Biochemist: The target is a YitH/HolE acetyltransferase (GNAT) domain-containing protein from a Rhodospirillales bacterium.

Target sequence: MLEKFDPSEIIEKDRKIFGGDRRTIIESLIERSSEFAAVAENNGGFLLGRDGRTATHIGPISANSPKTAIALLNHALTTLSGTVFIDACNHQNKFIVQLEKYGFRRQRPFLRMAKGYTNKLGQPEKMFAMAGPELG

Starting nanobody, numbered sequentially: EVQLVESGGGVVQPGGSLRLSCVASRIISSINTKAWYRQTPGNQRDWLATISNDGVRLYADSVKGRFTVSRDNAKNTVYLQMNSLRPEDTALYYCRDLQTGYWGQGTLVTVSS

Backbone model:
Amino acid sequence: MLEKFDPSEIIEKDRKIFGGDRRTIIESLIERSSEFAAVAENNGGFLLGRDGRTATHIGPISANSPKTAIALLNHALTTLSGTVFIDACNHQNKFIVQLEKYGFRRQRPFLRMAKGYTNKLGQPEKMFAMAGPELG
Amino acid sequence: EVQLVESGGGVVQPGGSLRLSCVASRIISSINTKAWYRQTPGNQRDWLATISNDGVRLYADSVKGRFTVSRDNAKNTVYLQMNSLRPEDTALYYCRDLQTGYWGQGTLVTVSS
């Protein structure tokens, strides 16, 4: 069959965790990260990204637990070579500690600013890395 | 010295199933992260599935729902259960220990009618 991939589970999981519909972005990232993208068993999480001209960007990373997010990260790092960037979610302390153990360094201070934001729109505890600074 | 030995490959009809095994030598920790790859002639090895040291199971989209990775720590063995096999799954299948970087020698799977 022509279809090799059904993005429905990733798109729906992203919608619930992000708190909004961004199907077109997720579909683009699936295509752009085909070499390192992964899904966890039992809809437990996913990792996407995009290959850039000078570096690979990993994100989003969404997972039901830090253990799953770290396993997804390890997979991507084992697969990738060269410079890697991640827009890690600041509230994920265990994940950030693991990034530092892997040799990641903060490139610039990010101040995530929100006015009127509430967790009712999404599940921020399951967000580990954003798709990008302007994408969330 | 051989550190990882795959077995269980063979010839199977489309829609069939096979279970691959990867036995690791005792110098390789049974909880090390292990992964399965496959290779067709003229191509690079493609990642299929990983089982992490904490038991998290990860899959490439191309095999999700059809392939399942598992392990038996007592036997120092990792398995790949392959269901609903297609001719495109014909390849040499490799096990890799990601902590040490060791590869097995591979086991051939042929899916043909």
């Amino acid at each position: 069959m022509l279809e090799k991939f059904d993005p429905s589970e990733i798109i729906e999981k992203d919608r619930k965790i992000f708190g909004g519909d961004r199907r077109t972005i997720i579909e683009s990232l699936i295509e752009r990260s085909s070499e390192f993208a992964a899904v966890a068993e039992n809809n437990g999480g996913f990792l996407l990204g995009r290959d850039g001209r000078t570096a690979t960007h990993i994100g989003p990373i969404s997972a039901n637990s830090p253990k799953t997010a770290i396993a997804l990260l390890n997979h991507a790092l084992t697969t990738l070579s060269g410079t890697v960037f991640i827009d890690a979610c600041n509230h994920q302390n265990k994940f950030i500690v693991q990034l530092e153990k892997y040799g990641f360094r903060r490139q610039r201070p990010f101040l995530r600013m929100a006015k009127g934001y509430t967790n009712k729109l999404g599940q921020p505890e399951k967000m580990f890395a954003m798709a990008g600074p302007e994408l969330g | 010295e051989v550190q990882l030995v795959e077995s269980g490959g063979g010839v199977v009809q489309p829609g069939g199933s096979l279970r691959l095994s990867c036995v690791a030598s005792r110098i390789i920790s049974s909880i090390n992260t292990k992964a399965w790859y496959r290779q067709t002639p003229g191509n690079q090895r493609d990642w299929l599935a990983t089982i992490s040291n904490d038991g998290v199971r990860l899959y490439a989209d191309s095999v999700k729902g059809r392939f399942t990775v598992s392990r038996d720590n007592a036997k120092n063995t990792v398995y790949l259960q392959m269901n609903s096999l297609r001719p495109e799954d014909t390849a040499l299948y490799y096990c890799r220990d990601l902590q040490t970087g060791y590869w097995g020698q591979g086991t051939l799977v042929t899916v043909s009618s």

Structural biologist: Every structure and effect on binding here is predicted by computation, not measured.

Biochemist: What does T33D+G55D+R57K do to the nanobody?

Structural biologist: T33 in CDR1 and G55 in CDR2 make no lasting contact, while R57 holds target E41 through a backbone hydrogen bond and a salt bridge. Predicted binding is improved, and this becomes the working design. K57 keeps both links, D33 grazes target N74, and D55 stays free. Binder L98 loosens from target T78, and binder E88 nears the like-charged target E3. These contacts don't explain the gain.

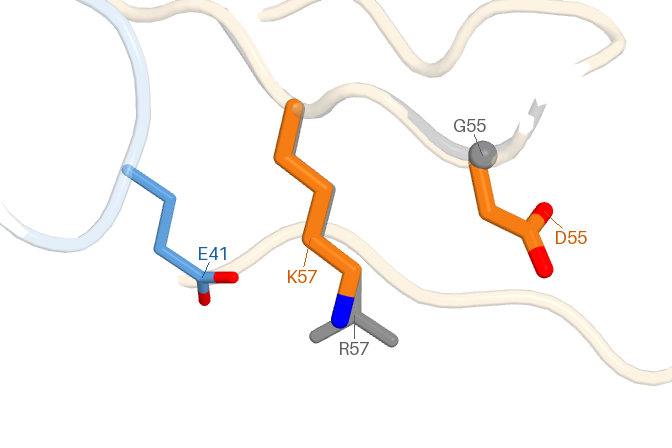
R57K and G55D beside target E41, with old side chains gray, new ones orange and target residues blue. Throughout, dashed lines are the polar contacts of just the one model drawn; the text counts only contacts that most of the models share.

Biochemist: And S52I+V56A, in CDR2?

Structural biologist: S52 brushes target A71, and V56 rests against the target's helical K67, T68 and A71. Computed binding goes down sharply. No reliable complex emerges, so new contacts can't be read. Isoleucine may crowd the helix, or alanine may cover too little of it.

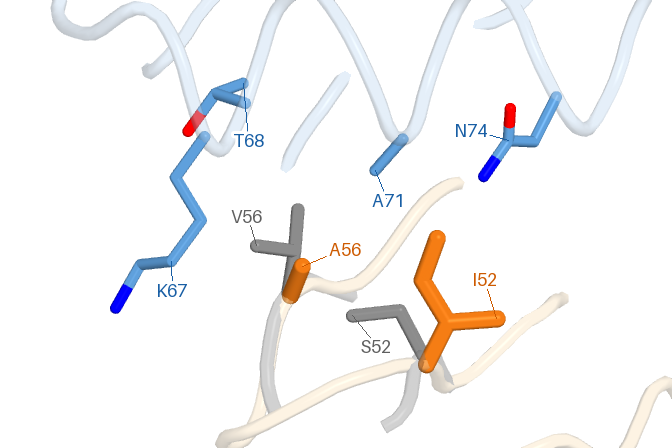
V56A and S52I overlaid on the earlier pose, with target K67, T68, A71 and N74.

Biochemist: What about Y59I alone?

Structural biologist: Y59 in CDR2 forms a backbone hydrogen bond with target V39 and lies against target E41. The substitution is expected to hurt. Isoleucine only skims both, and framework residues W47 and K64 lose their packing with target A38 and V39, respectively. Its branching near the backbone may disturb pairing with the target strand.

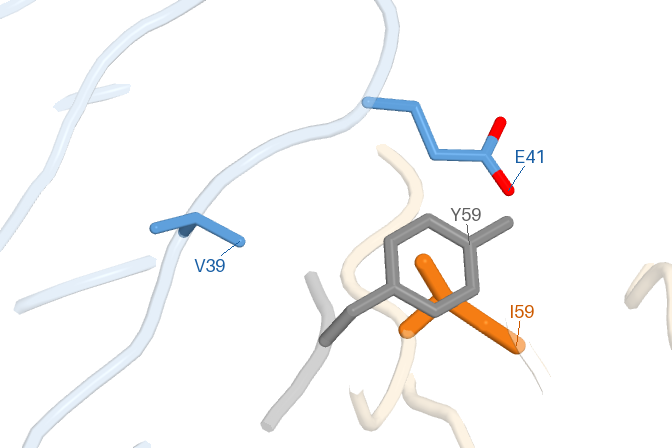
Y59I with target V39 and E41.

Biochemist: How does K57N+L98K fare?

Structural biologist: K57 pairs with target E41, and L98 in CDR3 grazes target T78. It is a large predicted loss, with no dependable placement. Losing the long, positive side chain beside E41 could matter, but so could the new lysine.

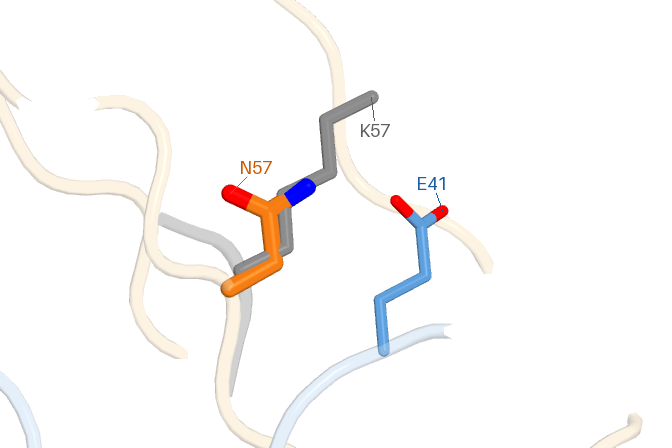
K57N on the earlier pose, with target E41.

Biochemist: And S52F+K57L?

Structural biologist: These replace the serine near target A71 and the lysine at target E41. Predicted binding is greatly reduced, and the binding mode is uncertain. Phenylalanine may be too bulky, and leucine cannot form a salt bridge.

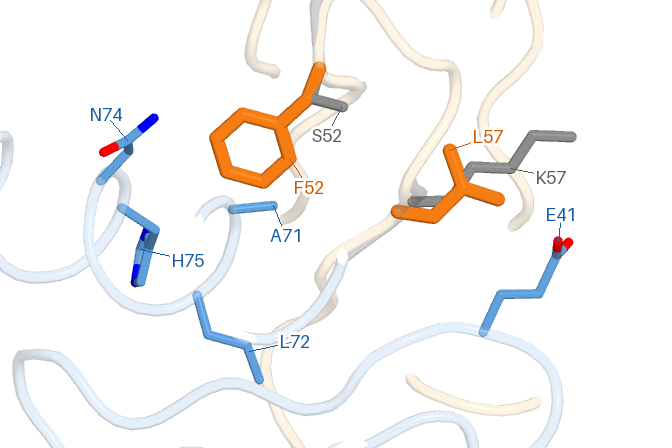
S52F and K57L on the earlier pose, with target E41, A71, N74 and H75.

Biochemist: What happens with S52W+V56H+R96T?

Structural biologist: S52 and V56 face the target helix around A71, while R96 in CDR3 lightly meets target T78. This variant is expected to be a much weaker binder and has no settled position. Two rings may overfill the space beside the helix, though R96T could contribute.

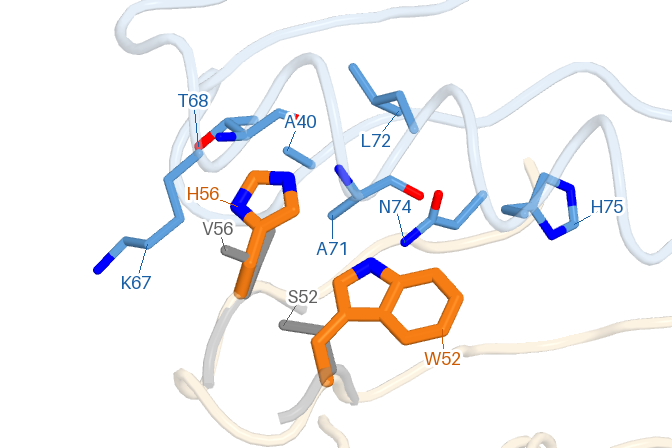
S52W and V56H on the earlier pose, with target K67, T68, A71 and N74.

Biochemist: And V56W+R96S?

Structural biologist: The valine covers target K67, T68 and A71, and the arginine skims target T78. Computed binding drops steeply, leaving no trustworthy pose. Tryptophan probably exceeds the room at 56, but its effect isn't isolated.

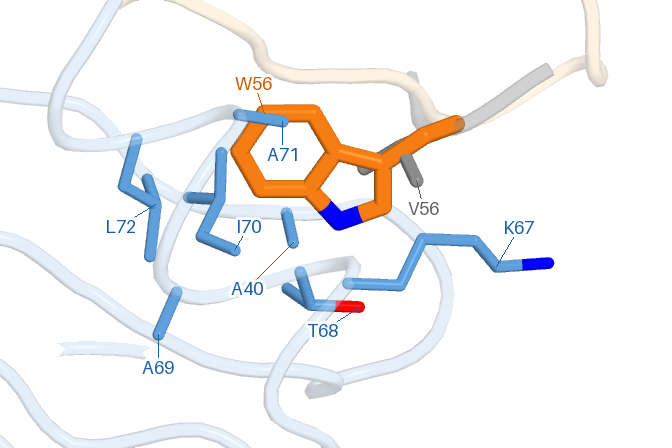
V56W on the earlier pose, with target K67, T68 and A71.

Biochemist: What of V56H+L58G+R96T?

Structural biologist: Besides those same two positions, this changes CDR2's L58, which nestles among target A40, A71, L72 and H75. The predicted loss is large, and the complex is poorly defined. Glycine would plausibly leave that largely hydrophobic patch between strand and helix unfilled.

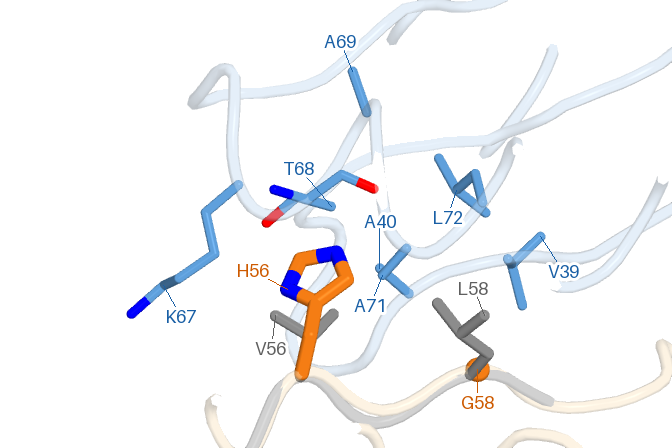
L58G and V56H on the earlier pose, with target A40, K67, A71 and L72.

Biochemist: How about K57R+R96Y+L98I?

Structural biologist: K57 engages target E41, and both CDR3 residues brush target T78. The combination is expected to hurt badly, and no clear pose results. Arginine paired with E41 in the starting design, so I suspect the CDR3 substitutions, although such light contacts don't explain why.

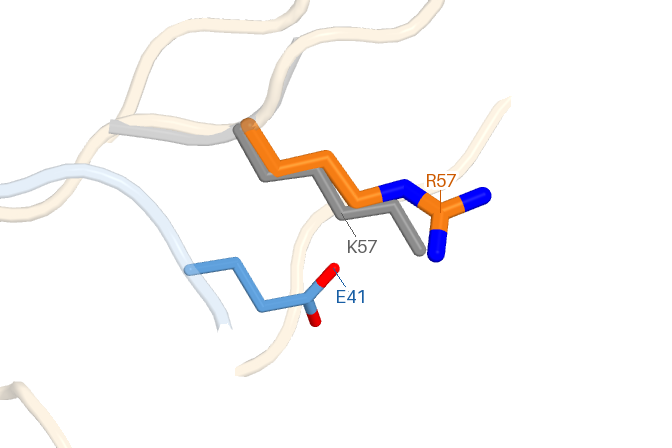
K57R with target E41.

Biochemist: And L58Y+Y59F+R96S?

Structural biologist: L58 sits between the target's strand and helix, Y59 runs along that strand, and R96 grazes target T78. Predicted binding is much reduced, without a credible arrangement. Tyrosine may not fit the leucine's space, but the three effects can't be separated here.

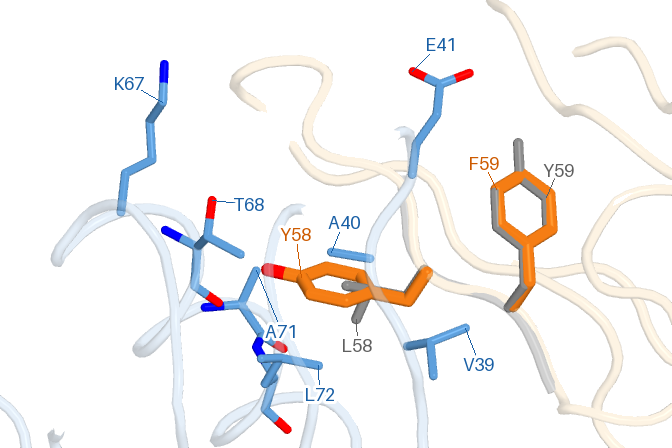
L58Y and Y59F on the earlier pose, with target V39, A40, E41, A71 and L72.

Biochemist: What does D54E+L98N do?

Structural biologist: D54 in CDR2 leans on target K67, and L98 just reaches target T78. Computed binding goes up, so both substitutions join the working design. E54 keeps the K67 contact, and N98 sits more closely against T78. Glutamate's longer reach may suit the lysine, or a polar amide the threonine. Binder K57 still contacts target E41, though now without a clear salt bridge.

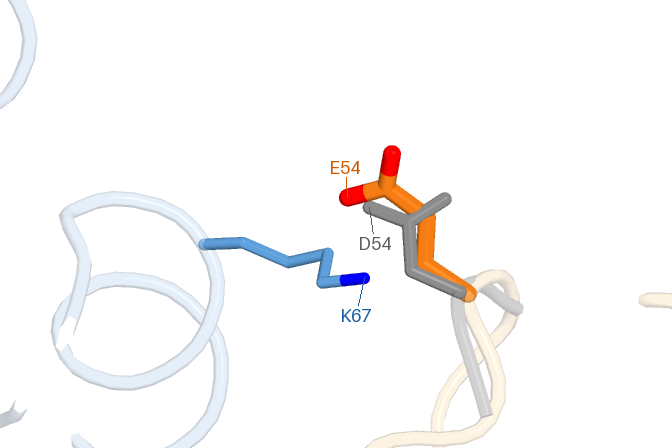
D54E with target K67.

Biochemist: And K57Y+Y59R+R96H?

Structural biologist: K57 and Y59 make backbone hydrogen bonds to target E41 and V39, and R96 skims target T78. A far weaker binder is expected, with no reliable orientation. Replacing both side chains may unsettle that backbone pairing.

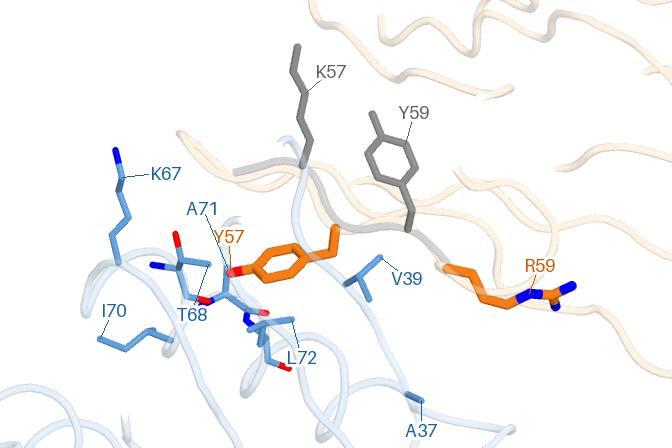
K57Y and Y59R on the earlier pose, with target A37, V39, T68 and A71.

Biochemist: What about I31R+K34R, in CDR1?

Structural biologist: Neither original residue touches the target consistently. Predicted binding is essentially unchanged, so the working design stays. Neither arginine finds a steady partner, which probably explains it.

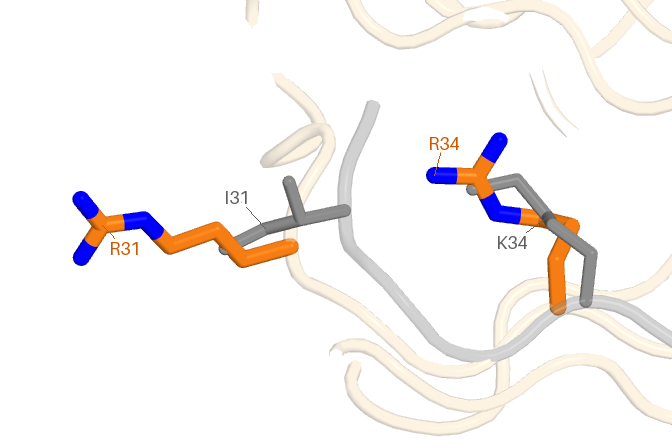
I31R and K34R, with no target residue close enough to draw.

Biochemist: And K57E+L58I?

Structural biologist: K57 lies against target E41, and L58 against target A40, A71, L72 and H75. Computed binding falls a long way, and the placement becomes doubtful. Glutamate may repel E41, and isoleucine's different shape may fit poorly.

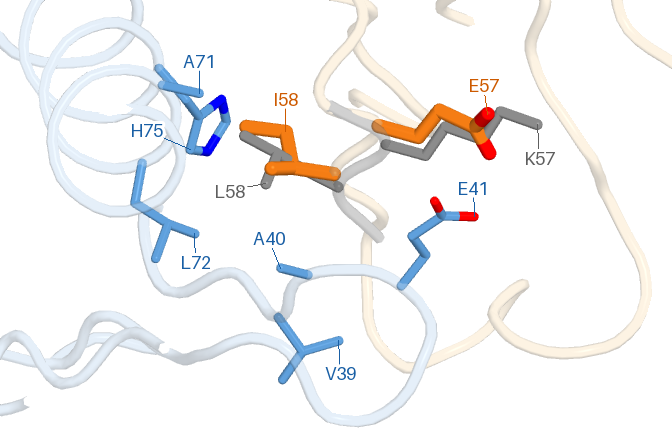
L58I and K57E with target A40, E41, A71, L72 and H75.

Biochemist: What does K34R do by itself?

Structural biologist: K34 has no lasting target contact, and computed binding stays about level. Arginine likewise seems to remain out of reach, and it isn't kept.

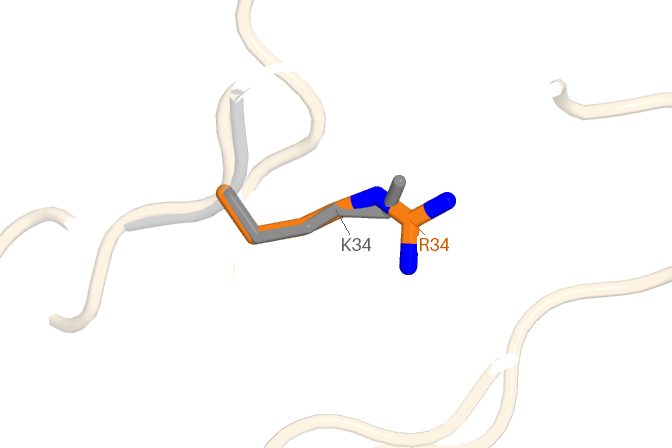
K34R, with no target residue close enough to draw.

Biochemist: And Y59F by itself?

Structural biologist: Y59 bonds to the backbone of target V39 and rests against target E41. This is a predicted gain, and it enters the working design. Phenylalanine keeps both contacts, suggesting that the ring matters and the hydroxyl is dispensable, though the contacts don't explain the improvement. The predicted loss with L58Y+Y59F+R96S therefore probably comes from the other substitutions.

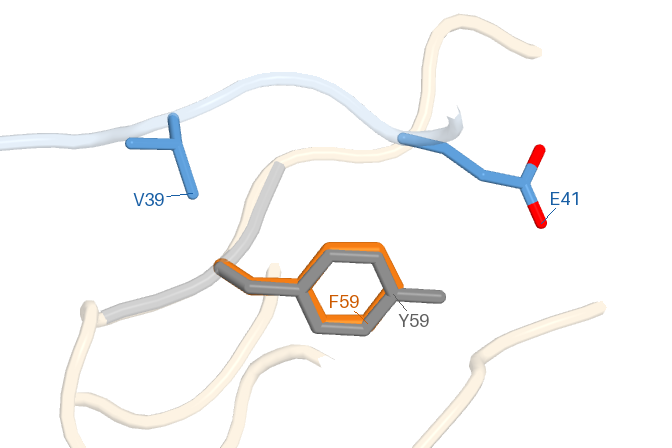
Y59F with target V39 and E41.

Biochemist: Which design comes out best?

Structural biologist: The one carrying T33D+D54E+G55D+R57K+Y59F+L98N. It is expected to be a much stronger binder than the start, and its interface is confidently modelled.

Final sequence: EVQLVESGGGVVQPGGSLRLSCVASRIISSINDKAWYRQTPGNQRDWLATISNEDVKLFADSVKGRFTVSRDNAKNTVYLQMNSLRPEDTALYYCRDNQTGYWGQGTLVTVSS

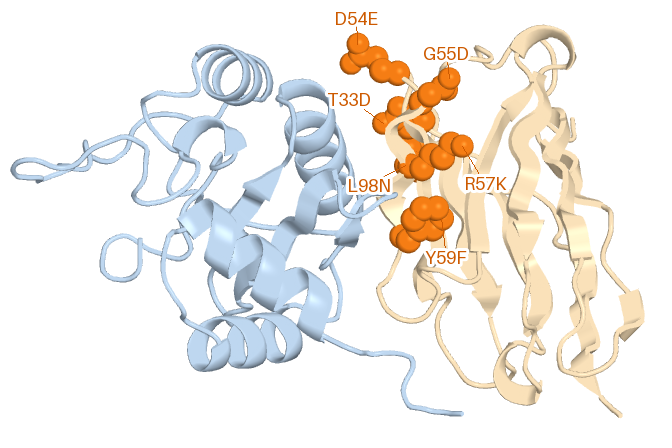
The final complex, target pale blue and binder pale orange, with side chains that differ from the start as orange spheres.

Biochemist: So what does this target want from a binder?

Structural biologist: The predictions favor a CDR2 that pairs its backbone with target V39 and E41 and fits closely against the neighboring helix. On the binder, that means lysine or perhaps arginine at 57, an aromatic ring at 59, preferably phenylalanine, and modest hydrophobic side chains, valine at 56 and leucine at 58. E54 and N98, beside target K67 and T78, are favored as a pair. The unvaried framework residues add support: W47 meets target A38 and H75, D61 meets target F5 and D6, and K64 forms a salt bridge with target E9.

The predictions disfavor isoleucine at 59 and show no benefit from arginine at 31 or 34. They also argue against bulk at 52, neutral or acidic residues at 57, and replacing V56, L58 or R96, though those cautions rest only on combined substitutions.